# Side-chain requirements for binding a DUF3261 protein

The target was a DUF3261 domain-containing protein from Methylophaga.

Target sequence: MQKQVMPRILFLGLLFFTLTACSLFRPLLMPENTLLLLSPAEGPKAGLMKQKVTVIQDKQPQSFIALSRFTTLDFRVAVITPTGQTLLKMNYDGNHFQATNLTDMTLPLEEVMSVMQFALWPEKTVHKYYNERLNWQVELTTNYRRLYKGNTLILDVRMSDDNVDIHHKQHHYRVMISPLQS

Starting minibinder: MSEKFLKLFKEFKELKKKGGLSPESVAELFKENGFDGDFADFFSPEDIEEIFYLFLKTGDFFPFFFKKR

The predicted pose of the binder on its target:
């Protein structure tokens, strides 16, 4: 009994289908809309910022104190309870992101820092990083900041005199930031 | 504002007067007063003092707890 040419052609056809299927699924499996970490050297004026942060998820508000240190070398954020208990520490030096999570929850800390930077970094820097060549679009004014990936709204930041109100449209949470008076 | 916090702040100021502020002494001071102090190594002693003044003023941020006049 001689082997048929048909089985070898079918086998090659099957291999071709698997390769094609892999290519079709790669765009769907790639991370989409991953936010960017912005250079500390291009950040706001050096100093200490003290904010009350209220996170609303599933209509449940929780309030924290965010203590942020801006330098040209790094951006440091500590999140504490109103009673002074440390919950989170995050640091980005332009190359490496480091975080200490002192809670028992899994938290997307790199995204949290990226969201803060999108709200706080100078408009020129935000435009530079979130550019159209990467399929980002931004609308940046004194009163609001919006981030789009393609035509999809990702972040909607609204700014009033003393408050920043952030809606993450893809992950469905809200962050309200108020300055603590010194 | 808790009595523990006010005691911590008073002791911090006394340690500052003695010239004894360091990352190690600040961390020890926090722990001695029942605070974790983990955030403190992100900040200079000057920043920590400013943060203490922030905590003293949080009562103005929560008026129903600290309203006196």
């Amino acid at each position: 009994m001689q082997k048929q040419v048909m089985p070898r052609i079918l086998f090659l056809g099957l291999l071709f289908f698997t390769l094609t299927a892999c290519s079709l699924f790669r765009p769907l499996l790639m991370p989409e809309n991953t936010l960017l970490l912005l250079s500390p050297a291009e950040g706001p004026k050096a100093g200490l910022m003290k904010q009350k942060v209220t996170v609303i998820q599933d209509k449940q508000p929780q309030s924290f104190i965010a203590l942020s240190r801006f330098t040209t070398l790094d951006f440091r954020v500590a999140v504490i309870t109103p009673t002074g208990q440390t919950l989170l520490k995050m640091n980005y030096d332009g190359n490496h992101f480091q975080a200490t999570n002192l809670t028992d929850m899994t938290l997307p800390l790199e995204e949290v820092m990226s969201v803060m930077q999108f709200a706080l970094w100078p408009e020129k820097t935000v435009h530079k990083y979130y550019n159209e060549r990467l399929n980002w679009q931004v609308e940046l004014t004194t009163n609001y900041r919006r981030l789009y990936k393609g035509n999809t709204l990702i972040l909607d930041v609204r700014m009033s005199d003393d408050n920043v109100d952030i809606h993450h449209k893809q992950h469905h949470y809200r962050v309200m930031i108020s300055p603590l008076q010194s | 504002m808790s009595e523990k916090f006010l005691k911590l702040f008073k002791e911090f100021k006394e340690l500052k007067k003695k010239g004894g502020l360091s990352p190690e002494s600040v961390a020890e001071l926090f722990k001695e007063n029942g605070f974790d102090g983990d955030f403190a190594d992100f900040f200079s002693p000057e920043d920590i003092e400013e943060i203490f003044y922030l905590f003293l003023k949080t009562g103005d941020f929560f008026p129903f707890f600290f309203k006196k006049r």

All structures and effects on binding were computed from predictions of the interface, and none was measured.

## Helices 3 and 4 against the target's strands

Round 1 combined D38Q, F42Y and L54N. Binder D38 had rested on target T86 and L102, F42 on target R76, V77, K89 and M90, and L54 on target K50 and L180. Following these mutations, the binder was predicted to bind less tightly. It had no reliable pose; added polarity at two hydrophobic contacts may have contributed.

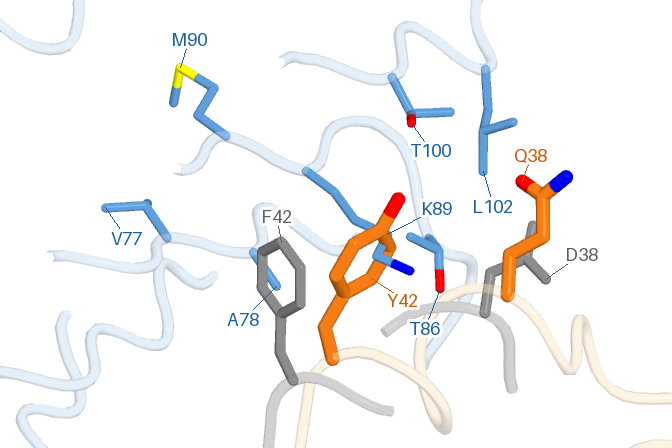
F42Y and D38Q overlaid on the parent's pose near target T86, K89, M90 and L102, with old side chains gray, new ones orange and target residues blue. Each close-up shows one of several predicted models, with close polar atoms joined by dashes; only those that persist from model to model count as bonds in the text.

Round 2 introduced E50D, where the glutamate had touched target L48 and formed a salt bridge with target K50. The mutation made little difference to predicted binding and was not retained. The shorter aspartate only grazed both partners, while binder F65 gained target P82, suggesting that this salt bridge was dispensable.

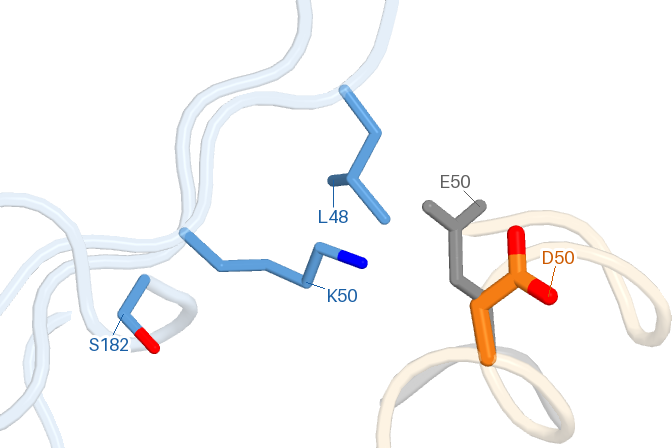
E50D beside target L48 and K50.

Round 3 tested F42I, removing the ring that lay against target R76, V77, K89 and M90. Owing to this mutation, the modelled complex weakened. No dependable pose emerged. Isoleucine is hydrophobic but branches at its β-carbon, a shape that may have suited this helical site poorly.

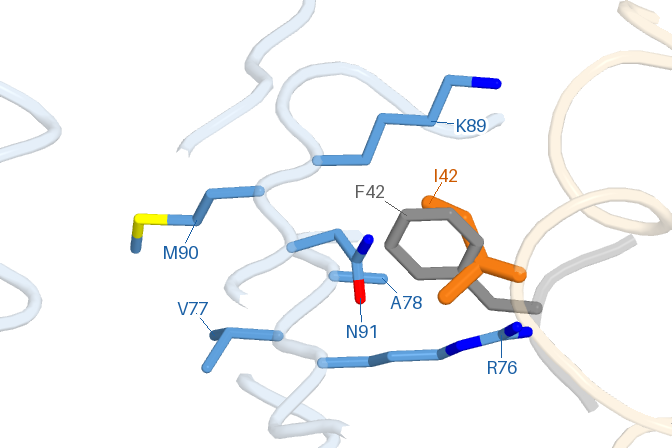
F42I among target R76, V77, A78, K89 and M90.

Round 4 made I51V, shortening a residue in contact with target L48 and L67. Bearing valine, the binder was expected to bind with about the same strength, and the parent sequence was kept. V51 reached only L67, so the L48 contact appeared to matter little here.

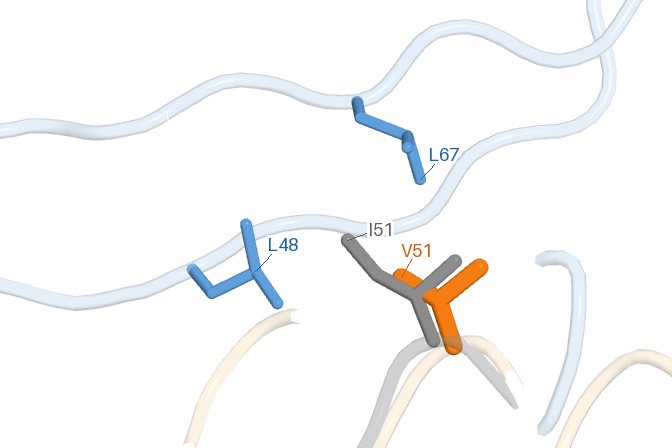
I51V facing target L48 and L67.

Round 5 placed F42D in the site formed by target R76, V77, K89 and M90. Following this mutation, predicted binding was looser. The binder could not be placed with confidence. Despite the nearby positive charges, the site probably needed nonpolar bulk, since arginine and lysine also offer long hydrocarbon stems.

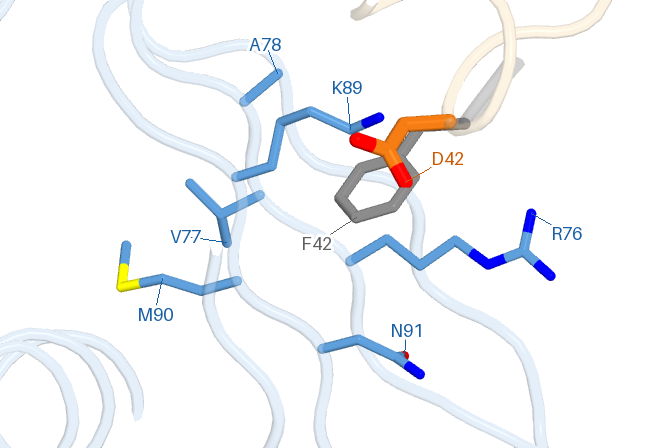
F42D overlaid on the parent's pose near target R76, V77, K89 and M90.

Round 6 examined F55M, at a phenylalanine that only brushed target I65 and I80. The mutation hurt predicted binding. The pose became uncertain, which such slight contacts did not explain.

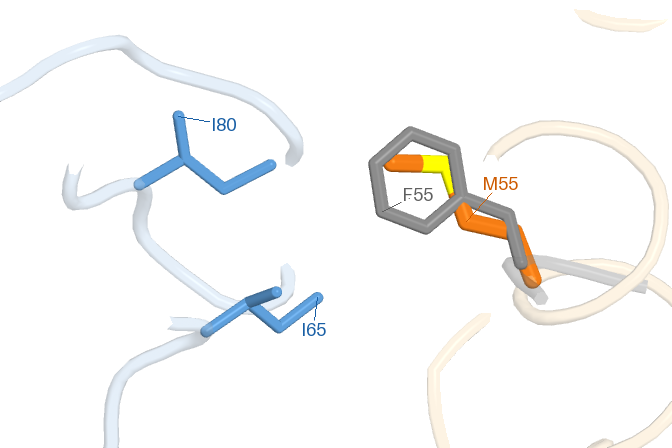
F55M near target I65 and I80.

Round 7 joined D47S, E50D and L54R. Binder D47 and E50 had formed salt bridges with target R69 and K50, respectively, and L54 had lain against target K50 and L180. Owing to these mutations, the computed complex weakened. No pose was trustworthy. As E50D alone had been tolerated, plausible causes were losing the D47 charge or placing arginine beside the target's lysine.

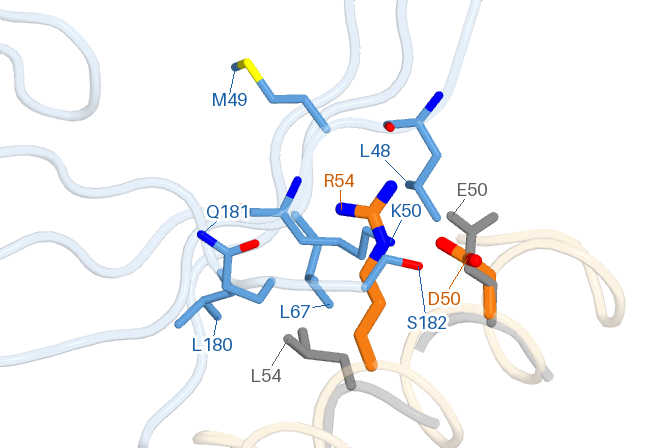
L54R and E50D overlaid on the parent's pose near target L48, K50 and L180.

Round 8 comprised F43A, E50F, I51L and F55M. Binder F43 had covered target L48, L67, R69 and A78, with E50 and I51 also touching L48, and F55 skimming target I65 and I80. Bearing all four, the binder was predicted to bind less strongly. Its placement was unresolved. F55M had already been unfavorable alone, and removing the F43 ring probably sacrificed further packing.

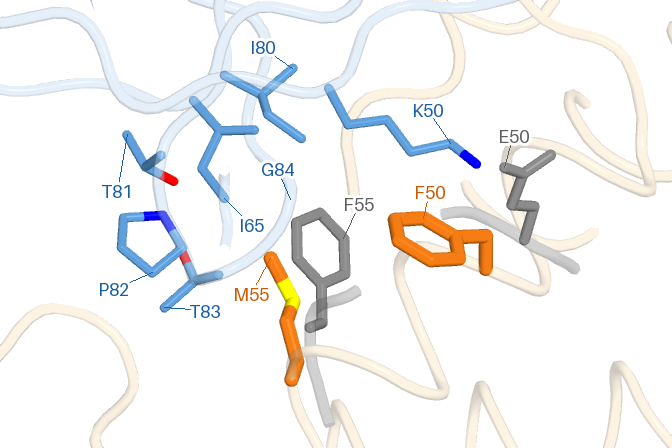
F55M and E50F with target K50, I65, I80 and P82.

Round 9 tried F42L, again replacing the ring against target R76, V77, K89 and M90. Following this mutation, the binder was predicted to bind more tightly, and it became the parent sequence. Leucine kept the backbone hydrogen bond to R76 and traded M90 for target A78. Compared with isoleucine and aspartate, it probably succeeded by being both nonpolar and unbranched at the β-carbon.

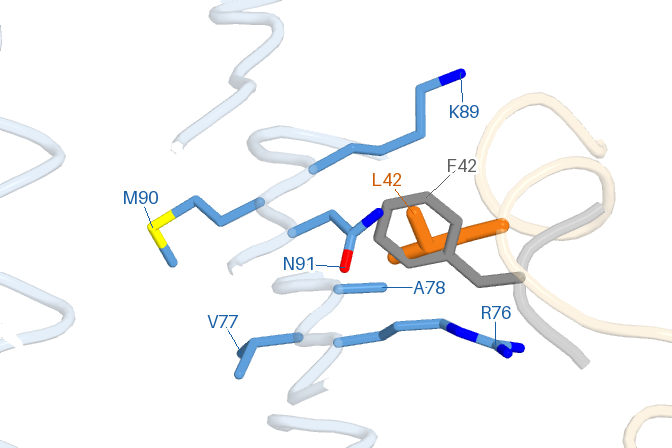
F42L among target R76, V77, A78, K89 and M90.

## Helix 4 and the binder's tail

Round 10 paired G59N with F61E. Binder G59 had no stable contact, while F61 touched target I80 in the parent sequence. The pair helped predicted binding and was carried forward. Neither new residue held a steady contact, but binder F62 gained target K52, and F65 gained target I65 and P82, as K57 lost target S182. The benefit may therefore have come from a rearranged tail.

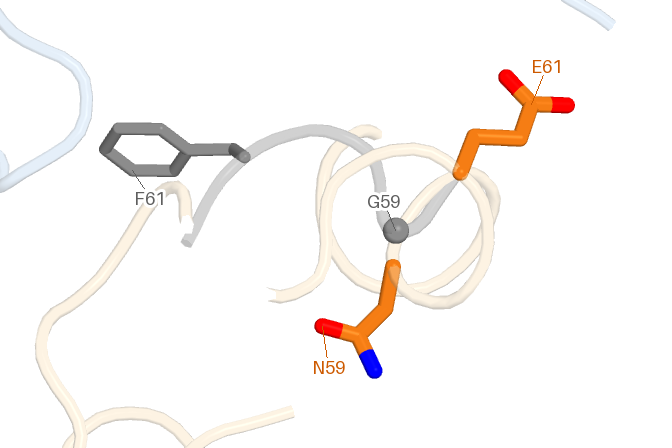
F61E and G59N, with the old binder overlaid on the new pose and no target residue close enough to draw.

Round 11 combined D47P, I51L and F64E. Binder D47 had paired with target R69 and R76, I51 had touched target L48 and L67, and binder F64 had rested on target P82. Owing to these mutations, the modelled complex weakened sharply. No credible pose remained. The loss of the salt bridges and of a hydrophobic contact could both have contributed.

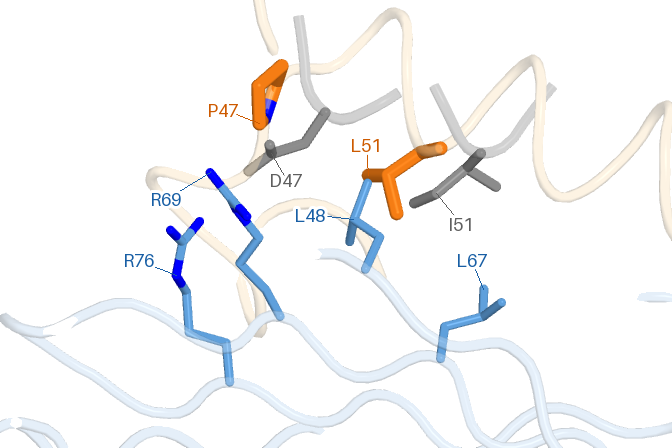
D47P and I51L overlaid on the parent's pose near target L48, L67, R69 and R76.

Round 12 made R69Q at the binder's C-terminus, which had no steady contact with the target. Bearing this mutation, the binder was expected to bind far less strongly. Its pose was unreliable, and the contacts offered no explanation.

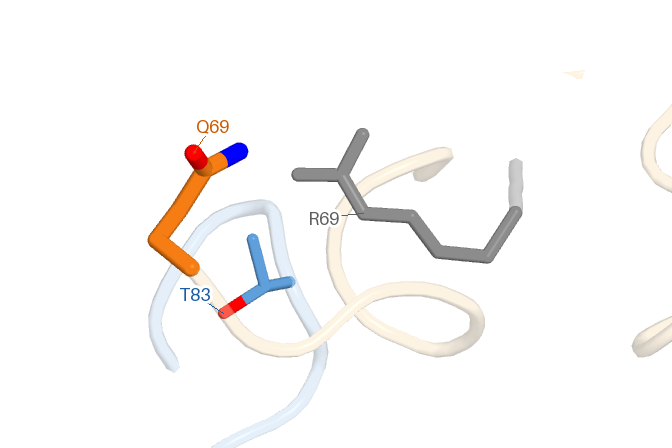
Binder R69Q overlaid on the parent's pose near target T83.

Round 13 brought together E46D, F55L, N59Q and R69Q. Of these binder positions, only F55 had engaged the target, by then at K50, I65 and L67. Following the four mutations, predicted binding was tighter, and all entered the parent sequence. L55 lay against target I80 and P82, while the other three made no lasting contact. Binder E50 regained its salt bridge with target K50 and L54 regained target L180, although D36, F39 and L42 each lost a contact. Helix 4 may have settled more favorably, but no mutation could be credited alone. The effect of R69Q evidently depended on context.

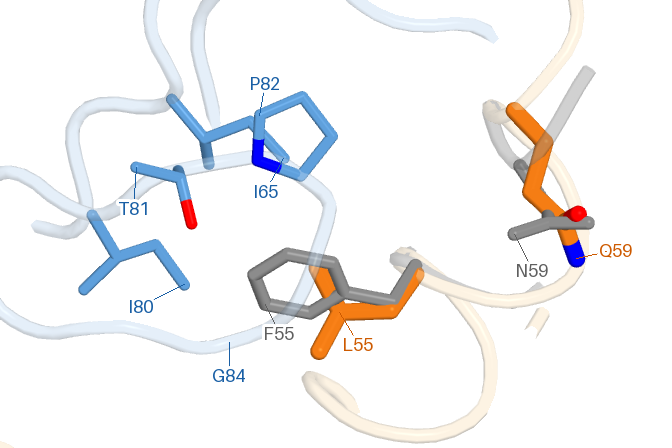
F55L and N59Q near target I65, I80 and P82, with the old binder overlaid on the new pose.

Round 14 introduced F12Y, S25T and T58V. Binder F12 and S25 had no steady target contact, whereas T58 touched target L180. The set helped predicted binding and became the parent sequence. V58 stayed on L180, binder E61 joined it there, and D36 gained packing on target T86. Replacing a hydroxyl with a methyl plausibly suited the target's leucine, although T58V was not tested alone.

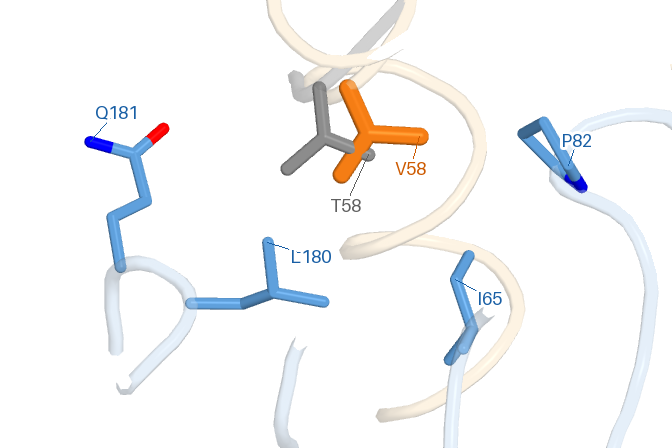
T58V with target I65, P82, L180 and Q181.

Round 15 paired K57Y with Q59N. Binder K57 had only grazed target Q181, and Q59 had no stable partner. Owing to the pair, the computed complex weakened. Y57 pressed against Q181, N59 hydrogen-bonded to the backbone of target P82, and binder F5 and F66 gained contacts. However, binder L55 lost P82 and E61 lost target K52 and L180, losses that may have outweighed the gains.

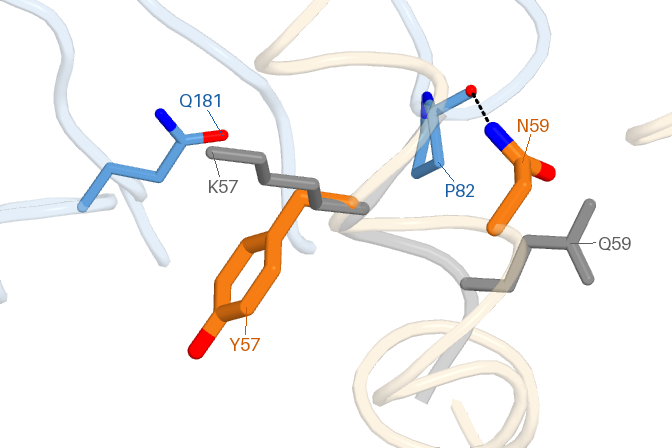
K57Y and Q59N beside target P82 and Q181.

## The central patch and flanking loops

Round 16 combined L42Y, F43Y, D47K and I51L. Binder L42 had touched target R76, A78 and K89; F43 and I51 had shared target L67; and D47 had paired with target R69. Bearing these mutations, the binder was predicted to bind much less strongly. No convincing pose was found. Lysine facing the target's arginine and two hydroxyls entering a hydrophobic patch were both plausible liabilities.

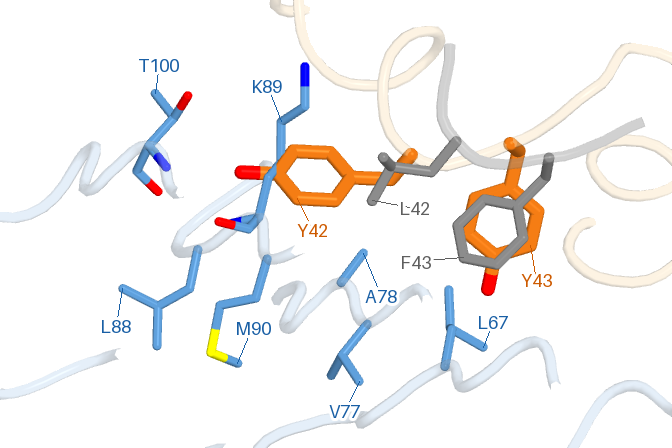
L42Y and F43Y overlaid on the parent's pose near target L67, V77, A78 and K89.

Round 17 tested G37T, K57Y and F65I. Binder G37 had no steady contact, K57 skimmed target Q181, and F65 covered target T81, P82 and T83. Following these mutations, predicted binding was far looser. T37 gained no partner, Y57 met Q181, and I65 left the target loop, making a backbone hydrogen bond to target K52 instead. Binder L55 and E61 lost the same contacts as in round 15, hinting at a shared effect of K57Y, perhaps compounded by removing the F65 ring.

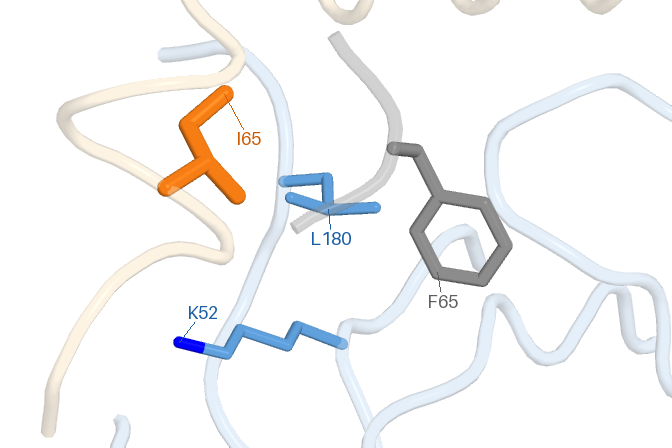
F65I near target K52 and L180, with the old binder overlaid on the new pose.

Round 18 paired D36F with L42V. Binder D36 had hydrogen-bonded to both the side chain and backbone of target T86, and L42 had touched target R76, A78 and K89. The pair severely hurt predicted binding. F36 reached target I80 and made backbone hydrogen bonds to target G84 and T86, but binder D38 and F39 lost interactions with T86. V42 touched only R76. A disrupted polar network and a small, β-branched residue at 42 were both likely costs.

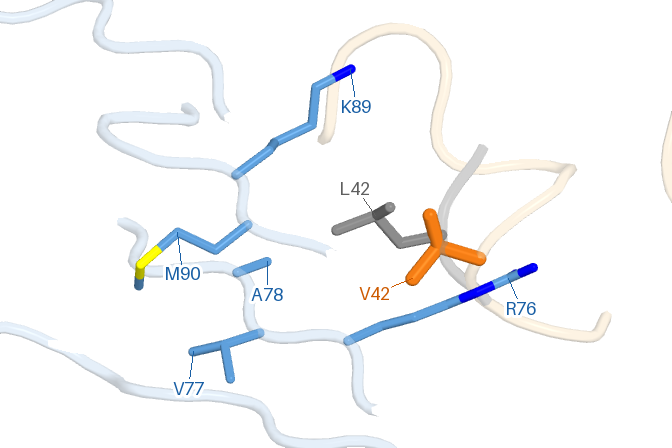
L42V among target R76, V77, A78, K89 and M90.

## What the predictions favored

The best design came from round 14 and carried F12Y, S25T, F42L, E46D, F55L, T58V, G59Q, F61E and R69Q. It had a confidently modelled interface and was predicted to bind far better than the starting design.

Best sequence: MSEKFLKLFKEYKELKKKGGLSPETVAELFKENGFDGDFADLFSPDDIEEIFYLLLKVQDEFPFFFKKQ

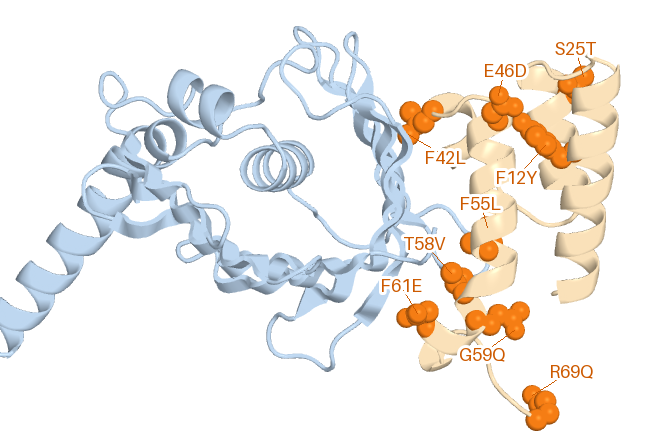
The final complex, with the target pale blue, the binder pale orange and side chains that differ from the start as orange spheres.

The predictions favored a hydrophobic center on the target's strands. Binder position 42 did best with leucine against target R76, A78 and K89, the only gain traced to a single mutation. Binder F43 and I51 covered target L67, with valine tolerated at 51, while F39 and L55 covered target I80. Further along, binder L54 and V58 met target L180, and the rings of F62, F65 and F66 gathered around target P82.

Acidic binder residues lined this surface: D36 hydrogen-bonded to target T86, and D41, D47 and E50 paired with target K89, R69 and K50, respectively. Shortening E50 was tolerated, whereas every variant that replaced D47 was predicted to bind worse, though each carried other mutations.

The predictions argued against isoleucine or aspartate at binder position 42 and methionine at 55. On weaker evidence from combined mutations, they also disfavored tyrosine or valine at 42, leucine at 51, polar residues at 54, tyrosine at 57, and replacing D36, F43 or F65.